# Nanobody substitutions against PurS

The target is the bacterial phosphoribosylformylglycinamidine synthase subunit PurS.

Target sequence: MKVRILVSFKDSVLDPQGQTVKNALHTMGYAAVKDVRQGKVFELDLEGATKKEAETLVPEIARRVLANPIIEKFDWEILKGRQGSSP

Starting nanobody, numbered sequentially: QVQLQESGGGLVQAGGSLRLSCAASGSSISSYAMDWDRQAPGKQRELVATIFTSGTTDYADSVKGRFTISRDNAKNTVYLQMNSLKPEDTAVYYCNAIDVPPGRGTKEYWGQGTQVTVSS

Predicted starting complex, target first:
């Protein structure tokens, strides 16, 4: 089973890289851009995991290893082609 | 959808113990990671302890060896056993339930908090 995990800063947390990009966009004349938020993407191959096992493992891995739970949030999805019926 | 209510806070002398409870209603907590957070006046909120659905636990360095998080899914309740309390443990303690269904993002549910005051 393959999963994708998206990690980004919580809404109330300053994102220095996003702020730098926003400032550059304003200098280029894109003044309507109110905010820029950057994030990280992880793709995990969970060999042999069921959907129920992934629902236990992914939040634990994300919160322990991939994200700082104080300042970051995450979302995740099961990548299509691994959830369907057998061939 | 889950409502959380903390209890067990109070005034305790340094070196003493307290046990906080977090009673949940509206949904079972068996599929949630459960946190205890704390916030002292003028300070940032601090993650104190986590118990995952697997039963794995994590603690802030400042409380390791003194605090124990546990859950009782049958009672829909999470506990924080706090031993060897110090004045710096004085804060409002919050229970937090975290649900991360695939494709739906992180959903957090917070209790109202319970005050813990540790006197010298």

All structures and binding effects here are model predictions, with nothing measured experimentally.

## Step 1

Two CDR3 substitutions change glycine 103 to alanine and threonine 106 to serine. Gly103 hydrogen-bonds backbone to backbone with target Trp76, as Thr106 does with target Phe74. The variant is inferior by the score. Neither new residue is placed reliably, so the cause is unclear.

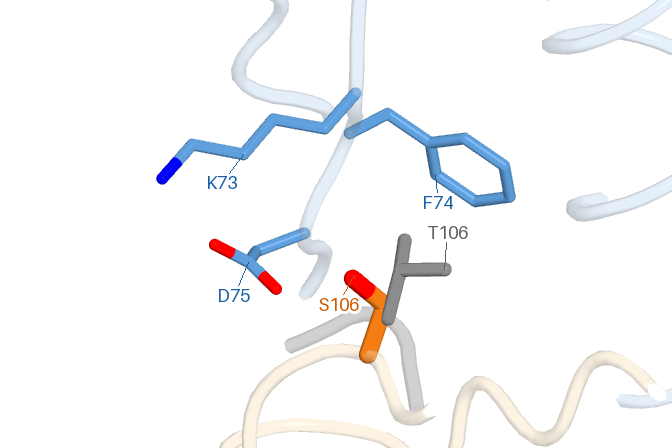
Threonine 106 to serine near target Lys73, Phe74 and Asp75, with the old side chain gray, the new orange and target residues blue. The close-ups each come from a single predicted structure, whose polar contacts are dashed; the description keeps to bonds found in a majority of the models.

## Step 2

This step changes glycine 105 to phenylalanine and threonine 106 to valine. Their backbones hydrogen-bond to target Asp75 and Phe74, respectively. By the score, the result is far inferior. The model cannot position either replacement confidently; added bulk or the missing hydroxyl may disturb the loop.

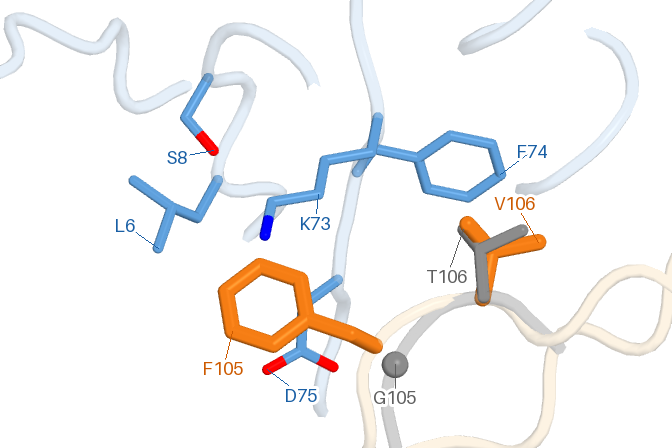
Glycine 105 to phenylalanine and threonine 106 to valine, with target Phe74, Asp75 and nearby residues.

## Step 3

Alanine 33 to isoleucine, in CDR1, accompanies threonine 106 to serine. Ala33 only grazes target Arg63, while Thr106 bonds to target Phe74. This design is superior by the score and becomes the baseline.

Ile33 packs against Arg63, plausibly covering the hydrocarbon stretch of the arginine. Ser106 exchanges the Phe74 bonds for a backbone hydrogen bond to target Asp75. Neither substitution earns sole credit, but serine can evidently be accommodated here.

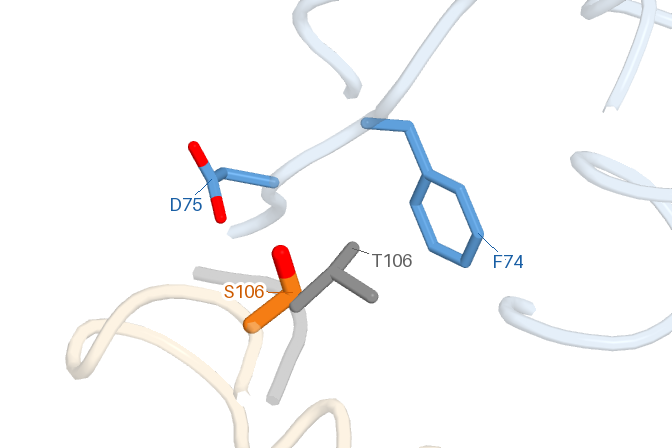
Threonine 106 to serine beside target Phe74 and Asp75.

## Step 4

Next come phenylalanine 52 to isoleucine in CDR2 and isoleucine 98 to valine in CDR3. Phe52 lies against Glu60, Arg63 and Arg64 of a target helix; Ile98 brushes Arg63. The pair proves far inferior by the score.

Ile52 packs only against target Pro59 and Arg63, Val98 stays marginal, and the nanobody's Asp58 loses its salt bridge to Arg64. A branched side chain probably cannot span the helix as the flat ring does.

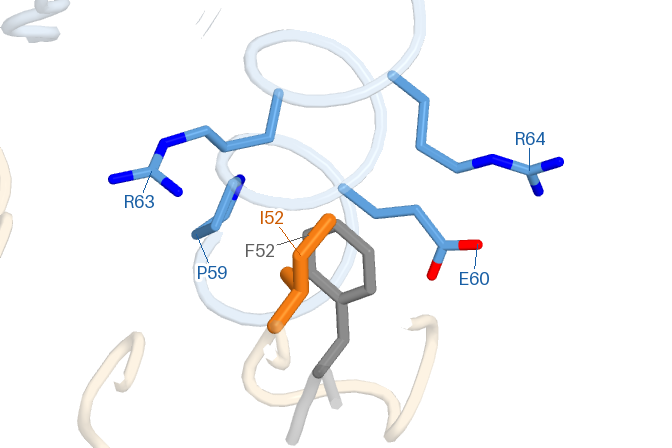
Phenylalanine 52 to isoleucine with target Pro59, Glu60, Arg63 and Arg64.

## Step 5

The substitutions are threonine 56 to serine and glycine 105 to proline. In CDR2, Thr56 hydrogen-bonds to target Glu60 and packs against it and Arg64; Gly105 now scarcely meets target Asp75. The score rates this design superior, and both substitutions enter the baseline.

Ser56 hydrogen-bonds to Arg64. Pro105 makes little contact, but neighboring Ser106 gains hydrogen bonds to the target's Asp75 and Phe74 backbone, and nanobody Val100 reaches target Pro59. Proline may steady CDR3, though its contribution is not isolated.

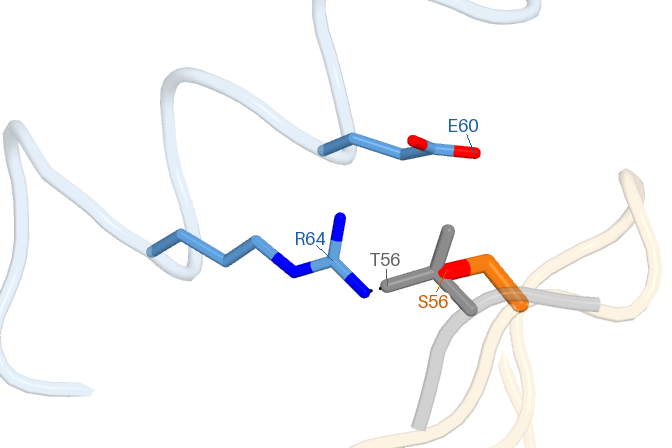
Threonine 56 to serine beside target Glu60 and Arg64.

## Step 6

Here threonine 50 to serine joins proline 102 to leucine. Thr50, in CDR2, hydrogen-bonds to target Arg63, and Pro102, in CDR3, rests on target Glu55 and Trp76. The variant is inferior to the baseline by the score.

Ser50 loses the hydrogen bond. Leu102 touches target Lys51, Trp76, Glu77 and Ile78, but that wider reach may not repay the lost bond or proline's rigidity.

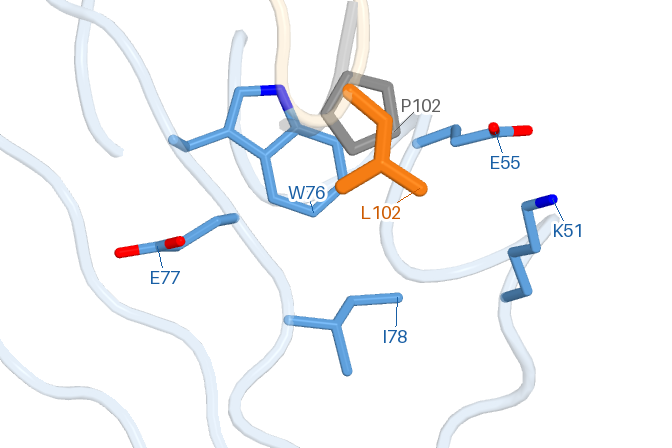
Proline 102 to leucine with target Lys51, Glu55, Trp76, Glu77 and Ile78.

## Step 7

This step makes phenylalanine 52 to tyrosine and proline 102 to tyrosine. Phe52 covers target Glu60, Arg63 and Arg64; Pro102 meets target Glu55 and Trp76. The outcome is far inferior by the score.

Tyr52 keeps the same partners, and Tyr102 hydrogen-bonds to the backbone of target Ile78. However, the nanobody's Thr50 loses its bond to Arg63 and Val100 its backbone bond to Trp76, suggesting that the larger residues shift the loops.

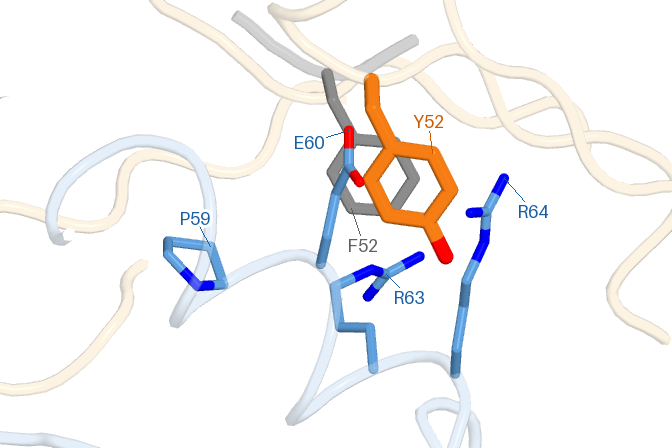
Phenylalanine 52 to tyrosine with target Pro59, Glu60, Arg63 and Arg64.

## Step 8

Aspartate 58 to phenylalanine, in CDR2, is paired with proline 105 to glycine. Asp58 forms a salt bridge with target Arg64, while Pro105 skims target Asp75. By the score, this is inferior.

Phe58 hardly reaches Arg64, and nearby Ser106 and Val100 lose contacts gained in step 5. Both the missing charge and a looser CDR3 could contribute.

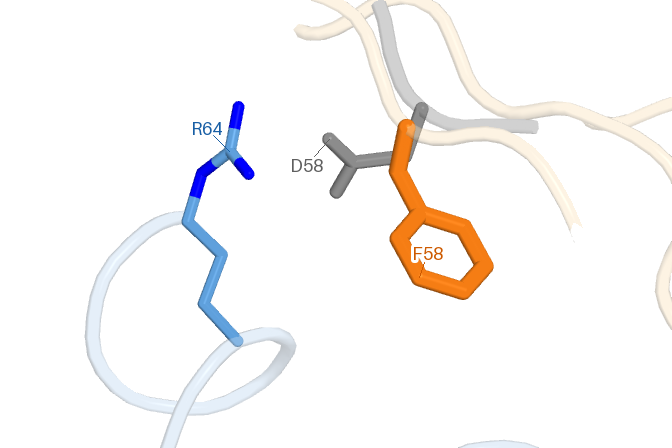
Aspartate 58 to phenylalanine beside target Arg64.

## Step 9

The changes are isoleucine 33 to tyrosine and valine 100 to isoleucine. Ile33 leans on target Arg63; Val100 packs against target Pro59 and Phe74, with a backbone bond to Trp76. The design comes out inferior by the score.

Tyr33 hydrogen-bonds to Arg63 and reaches Pro59 and Phe74, while Ile100 shifts its packing from Pro59 to Trp76. Nanobody Phe52 leaves target Arg64, perhaps through crowding.

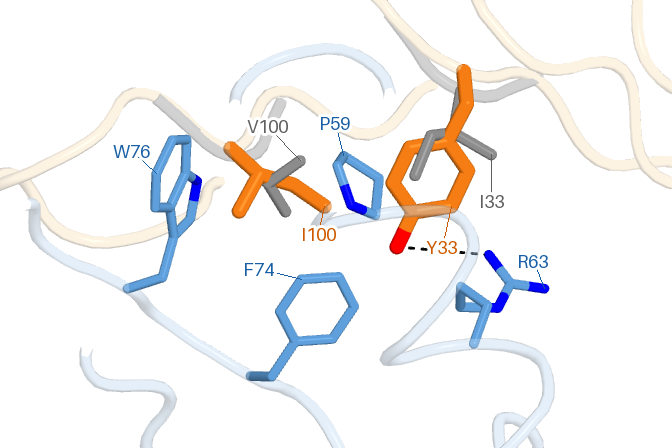
Isoleucine 33 to tyrosine and valine 100 to isoleucine with target Pro59, Arg63, Phe74 and Trp76.

## Step 10

Threonine 50 to asparagine comes with aspartate 58 to leucine. The old residues hold target Arg63 by a hydrogen bond and Arg64 by a salt bridge, respectively. The score marks the variant as inferior.

Asn50 preserves the hydrogen bond. Leu58 packs against both arginines but cannot pair with their charge, a likely cost.

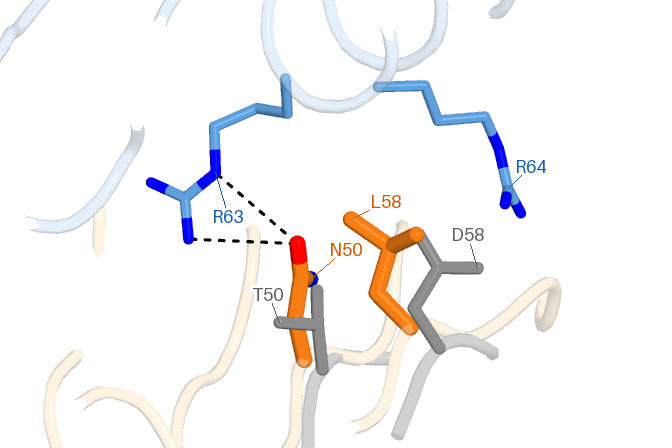
Threonine 50 to asparagine and aspartate 58 to leucine with target Arg63 and Arg64.

## Step 11

This step combines isoleucine 33 to phenylalanine with aspartate 58 to phenylalanine. Ile33 contacts target Arg63, and Asp58 pairs with target Arg64. The combination is inferior by the score.

Phe33 spreads onto target Pro59 and Phe74, but the salt bridge disappears and nanobody Phe52 comes off Arg64. Extra nonpolar contact apparently does not compensate.

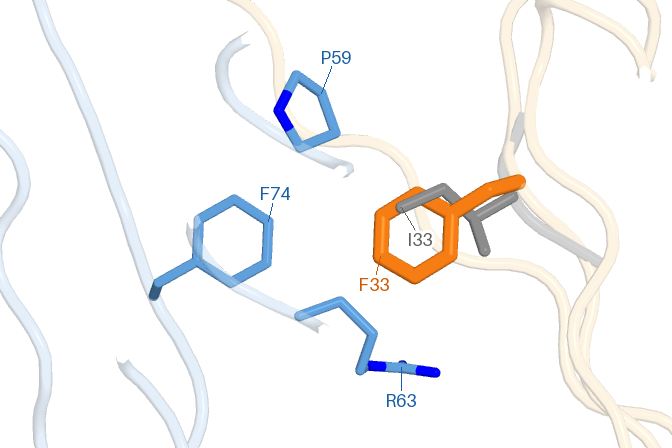
Isoleucine 33 to phenylalanine with target Pro59, Arg63 and Phe74.

## Step 12

Next are serine 54 to lysine, in CDR2, and glycine 103 to phenylalanine. Ser54 hydrogen-bonds to target Glu60, and Gly103 to the backbone of target Trp76. The result is inferior by the score.

Lys54 rests on target Thr56 instead of pairing with Glu60. Phe103 keeps the backbone bond and adds packing with target Glu77 and Ile78. Nanobody Ser56 switches from target Arg64 to Glu60, so a rearranged CDR2 may be responsible.

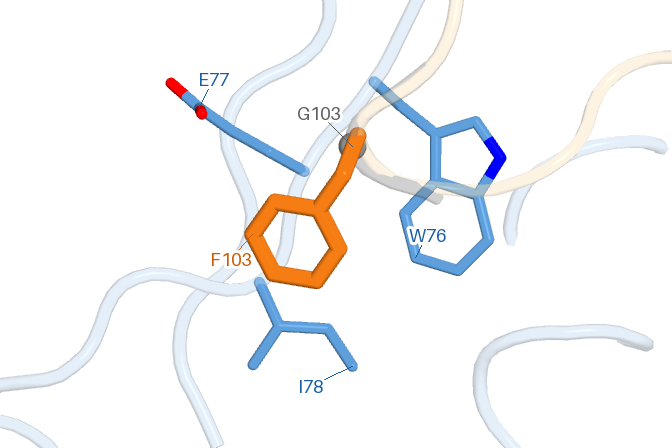
Glycine 103 to phenylalanine with target Trp76, Glu77 and Ile78.

## Step 13

The substitutions are phenylalanine 52 to tryptophan and aspartate 58 to glutamate. Phe52 packs against target Glu60, Arg63 and Arg64, and Asp58 bridges to Arg64. By the score, the variant is far inferior.

Both replacements keep those contacts, but the nanobody's Thr50 and Ser56 lose their hydrogen bonds to the arginines. The larger side chains may push these short neighbors out of range.

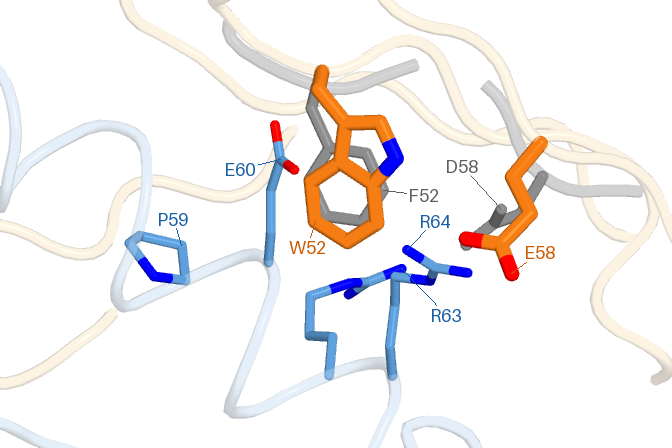
Phenylalanine 52 to tryptophan and aspartate 58 to glutamate with target Pro59, Glu60, Arg63 and Arg64.

## Step 14

Isoleucine 33 to aspartate is tried with proline 102 to lysine. Ile33 sits against target Arg63, and Pro102 against target Glu55 and Trp76. This design is far inferior by the score. Both new positions are too uncertain for contacts to explain why.

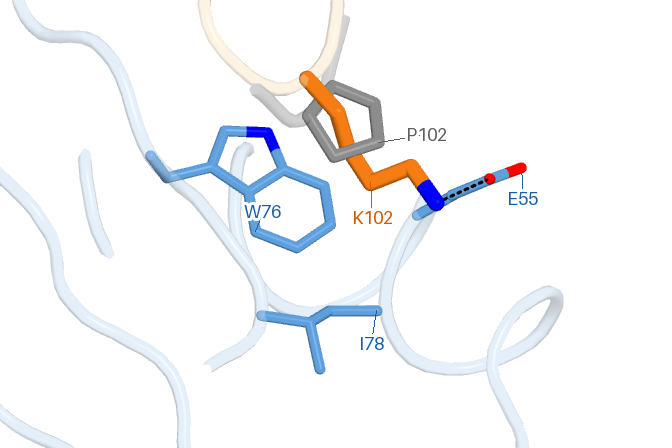
Proline 102 to lysine near target Glu55, Trp76 and Ile78.

## Step 15

This step changes aspartate 35 to tryptophan in CDR1 and proline 101 to leucine in CDR3. Asp35 forms a salt bridge with target Arg63; Pro101 only brushes target Trp76. The score finds the pair far inferior.

Trp35 merely packs against Arg63, nanobody Thr50 loses its bond there, and Leu101 remains peripheral. Depriving the arginine of polar partners is a likely cause.

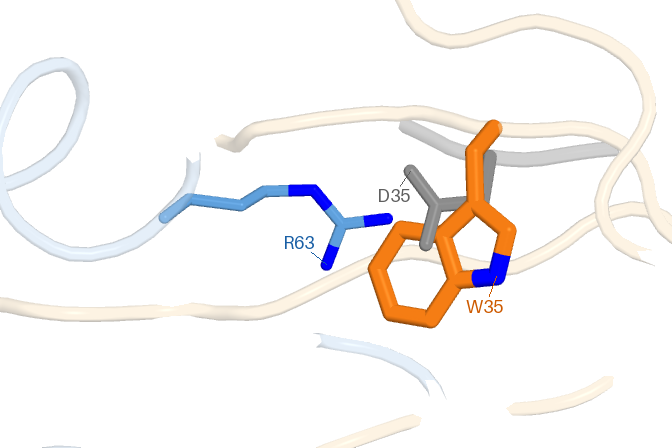
Aspartate 35 to tryptophan beside target Arg63.

## Step 16

Isoleucine 33 to aspartate now accompanies threonine 57 to tyrosine, in CDR2. Ile33 packs against target Arg63, while Thr57 grazes target Arg64. The variant is inferior by the score.

Asp33 adds a salt bridge to Arg63, and the Tyr57 backbone bonds to Arg64, yet nanobody Thr50 and Ser56 lose their bonds to these arginines. With Asp35 already nearby, another negative charge may be redundant.

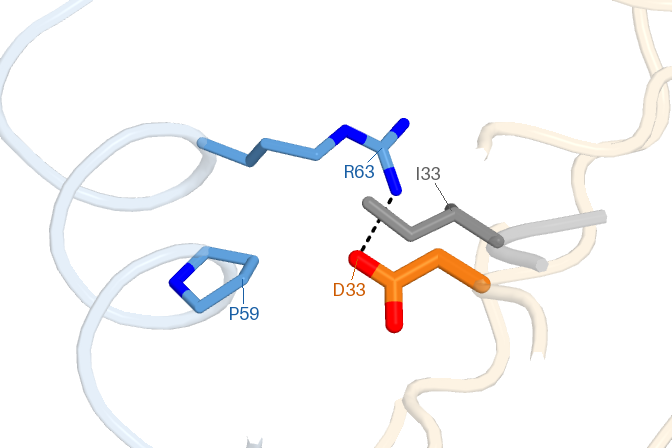
Isoleucine 33 to aspartate with target Pro59 and Arg63.

## Step 17

The changes are isoleucine 33 to asparagine and aspartate 35 to asparagine. Both old residues engage target Arg63, one by packing and the other by charge. By the score, the outcome is far inferior.

Neither asparagine makes substantial contact, suggesting that neutral amides replace neither role.

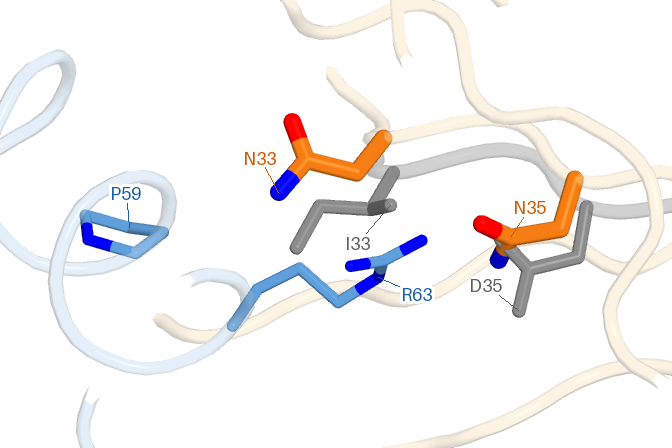
Isoleucine 33 and aspartate 35 to asparagine with target Pro59 and Arg63.

## Step 18

Proline 102 to phenylalanine is combined with proline 105 to histidine. Pro102 rests on target Glu55 and Trp76, and Pro105 skims target Asp75. The design is far inferior by the score. Neither replacement settles into a dependable position, possibly because CDR3 loses two backbone restraints.

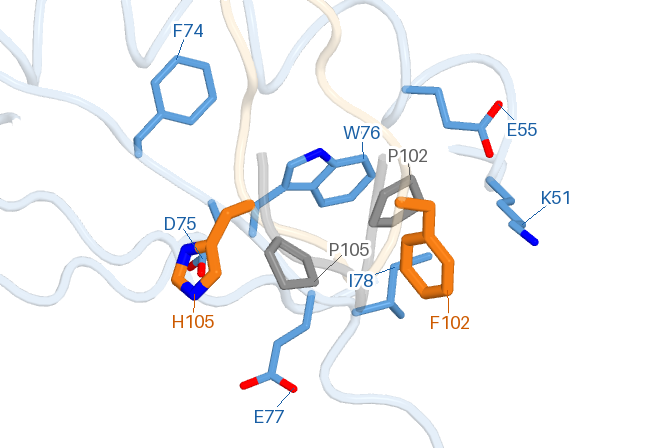
Proline 102 to phenylalanine and proline 105 to histidine near target Glu55, Asp75, Trp76 and neighboring residues.

## The resulting design

The best design comes from step 5 and carries Ile33, Ser56, Pro105 and Ser106. It is far superior to the start by the score, with a moderately confident predicted interface.

Final sequence: QVQLQESGGGLVQAGGSLRLSCAASGSSISSYIMDWDRQAPGKQRELVATIFTSGSTDYADSVKGRFTISRDNAKNTVYLQMNSLKPEDTAVYYCNAIDVPPGRPSKEYWGQGTQVTVSS

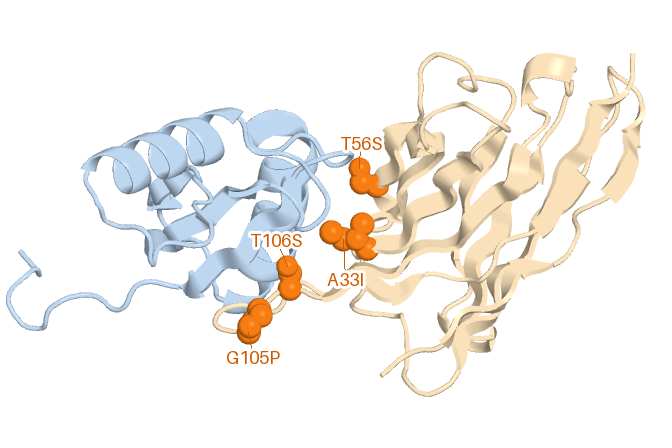
The final complex, with the target pale blue, the nanobody pale orange and the changed side chains as orange spheres.

## What PurS wants from a binder

On the target helix, the predictions favor one acidic partner per arginine: nanobody Asp35 for Arg63 and Asp58 for Arg64. Small hydroxyl residues at nanobody positions 50, 54 and 56 bond to target Arg63, Glu60 and Arg64, while Ile33 and Phe52 supply the packing.

Along the target strand from Phe74 to Trp76, they favor a compact CDR3 that hydrogen-bonds through Val100, Gly103 and Ser106, with prolines at 102 and 105. Nanobody Leu47 on target Pro69 and Glu108 paired with target Lys10 complete the interface, though neither was varied.

The predictions argue against removing either aspartate's charge, replacing Phe52 or Pro102, or adding bulk that gains contacts at the expense of existing hydrogen bonds. Because substitutions came in pairs, each single-position preference remains an inference.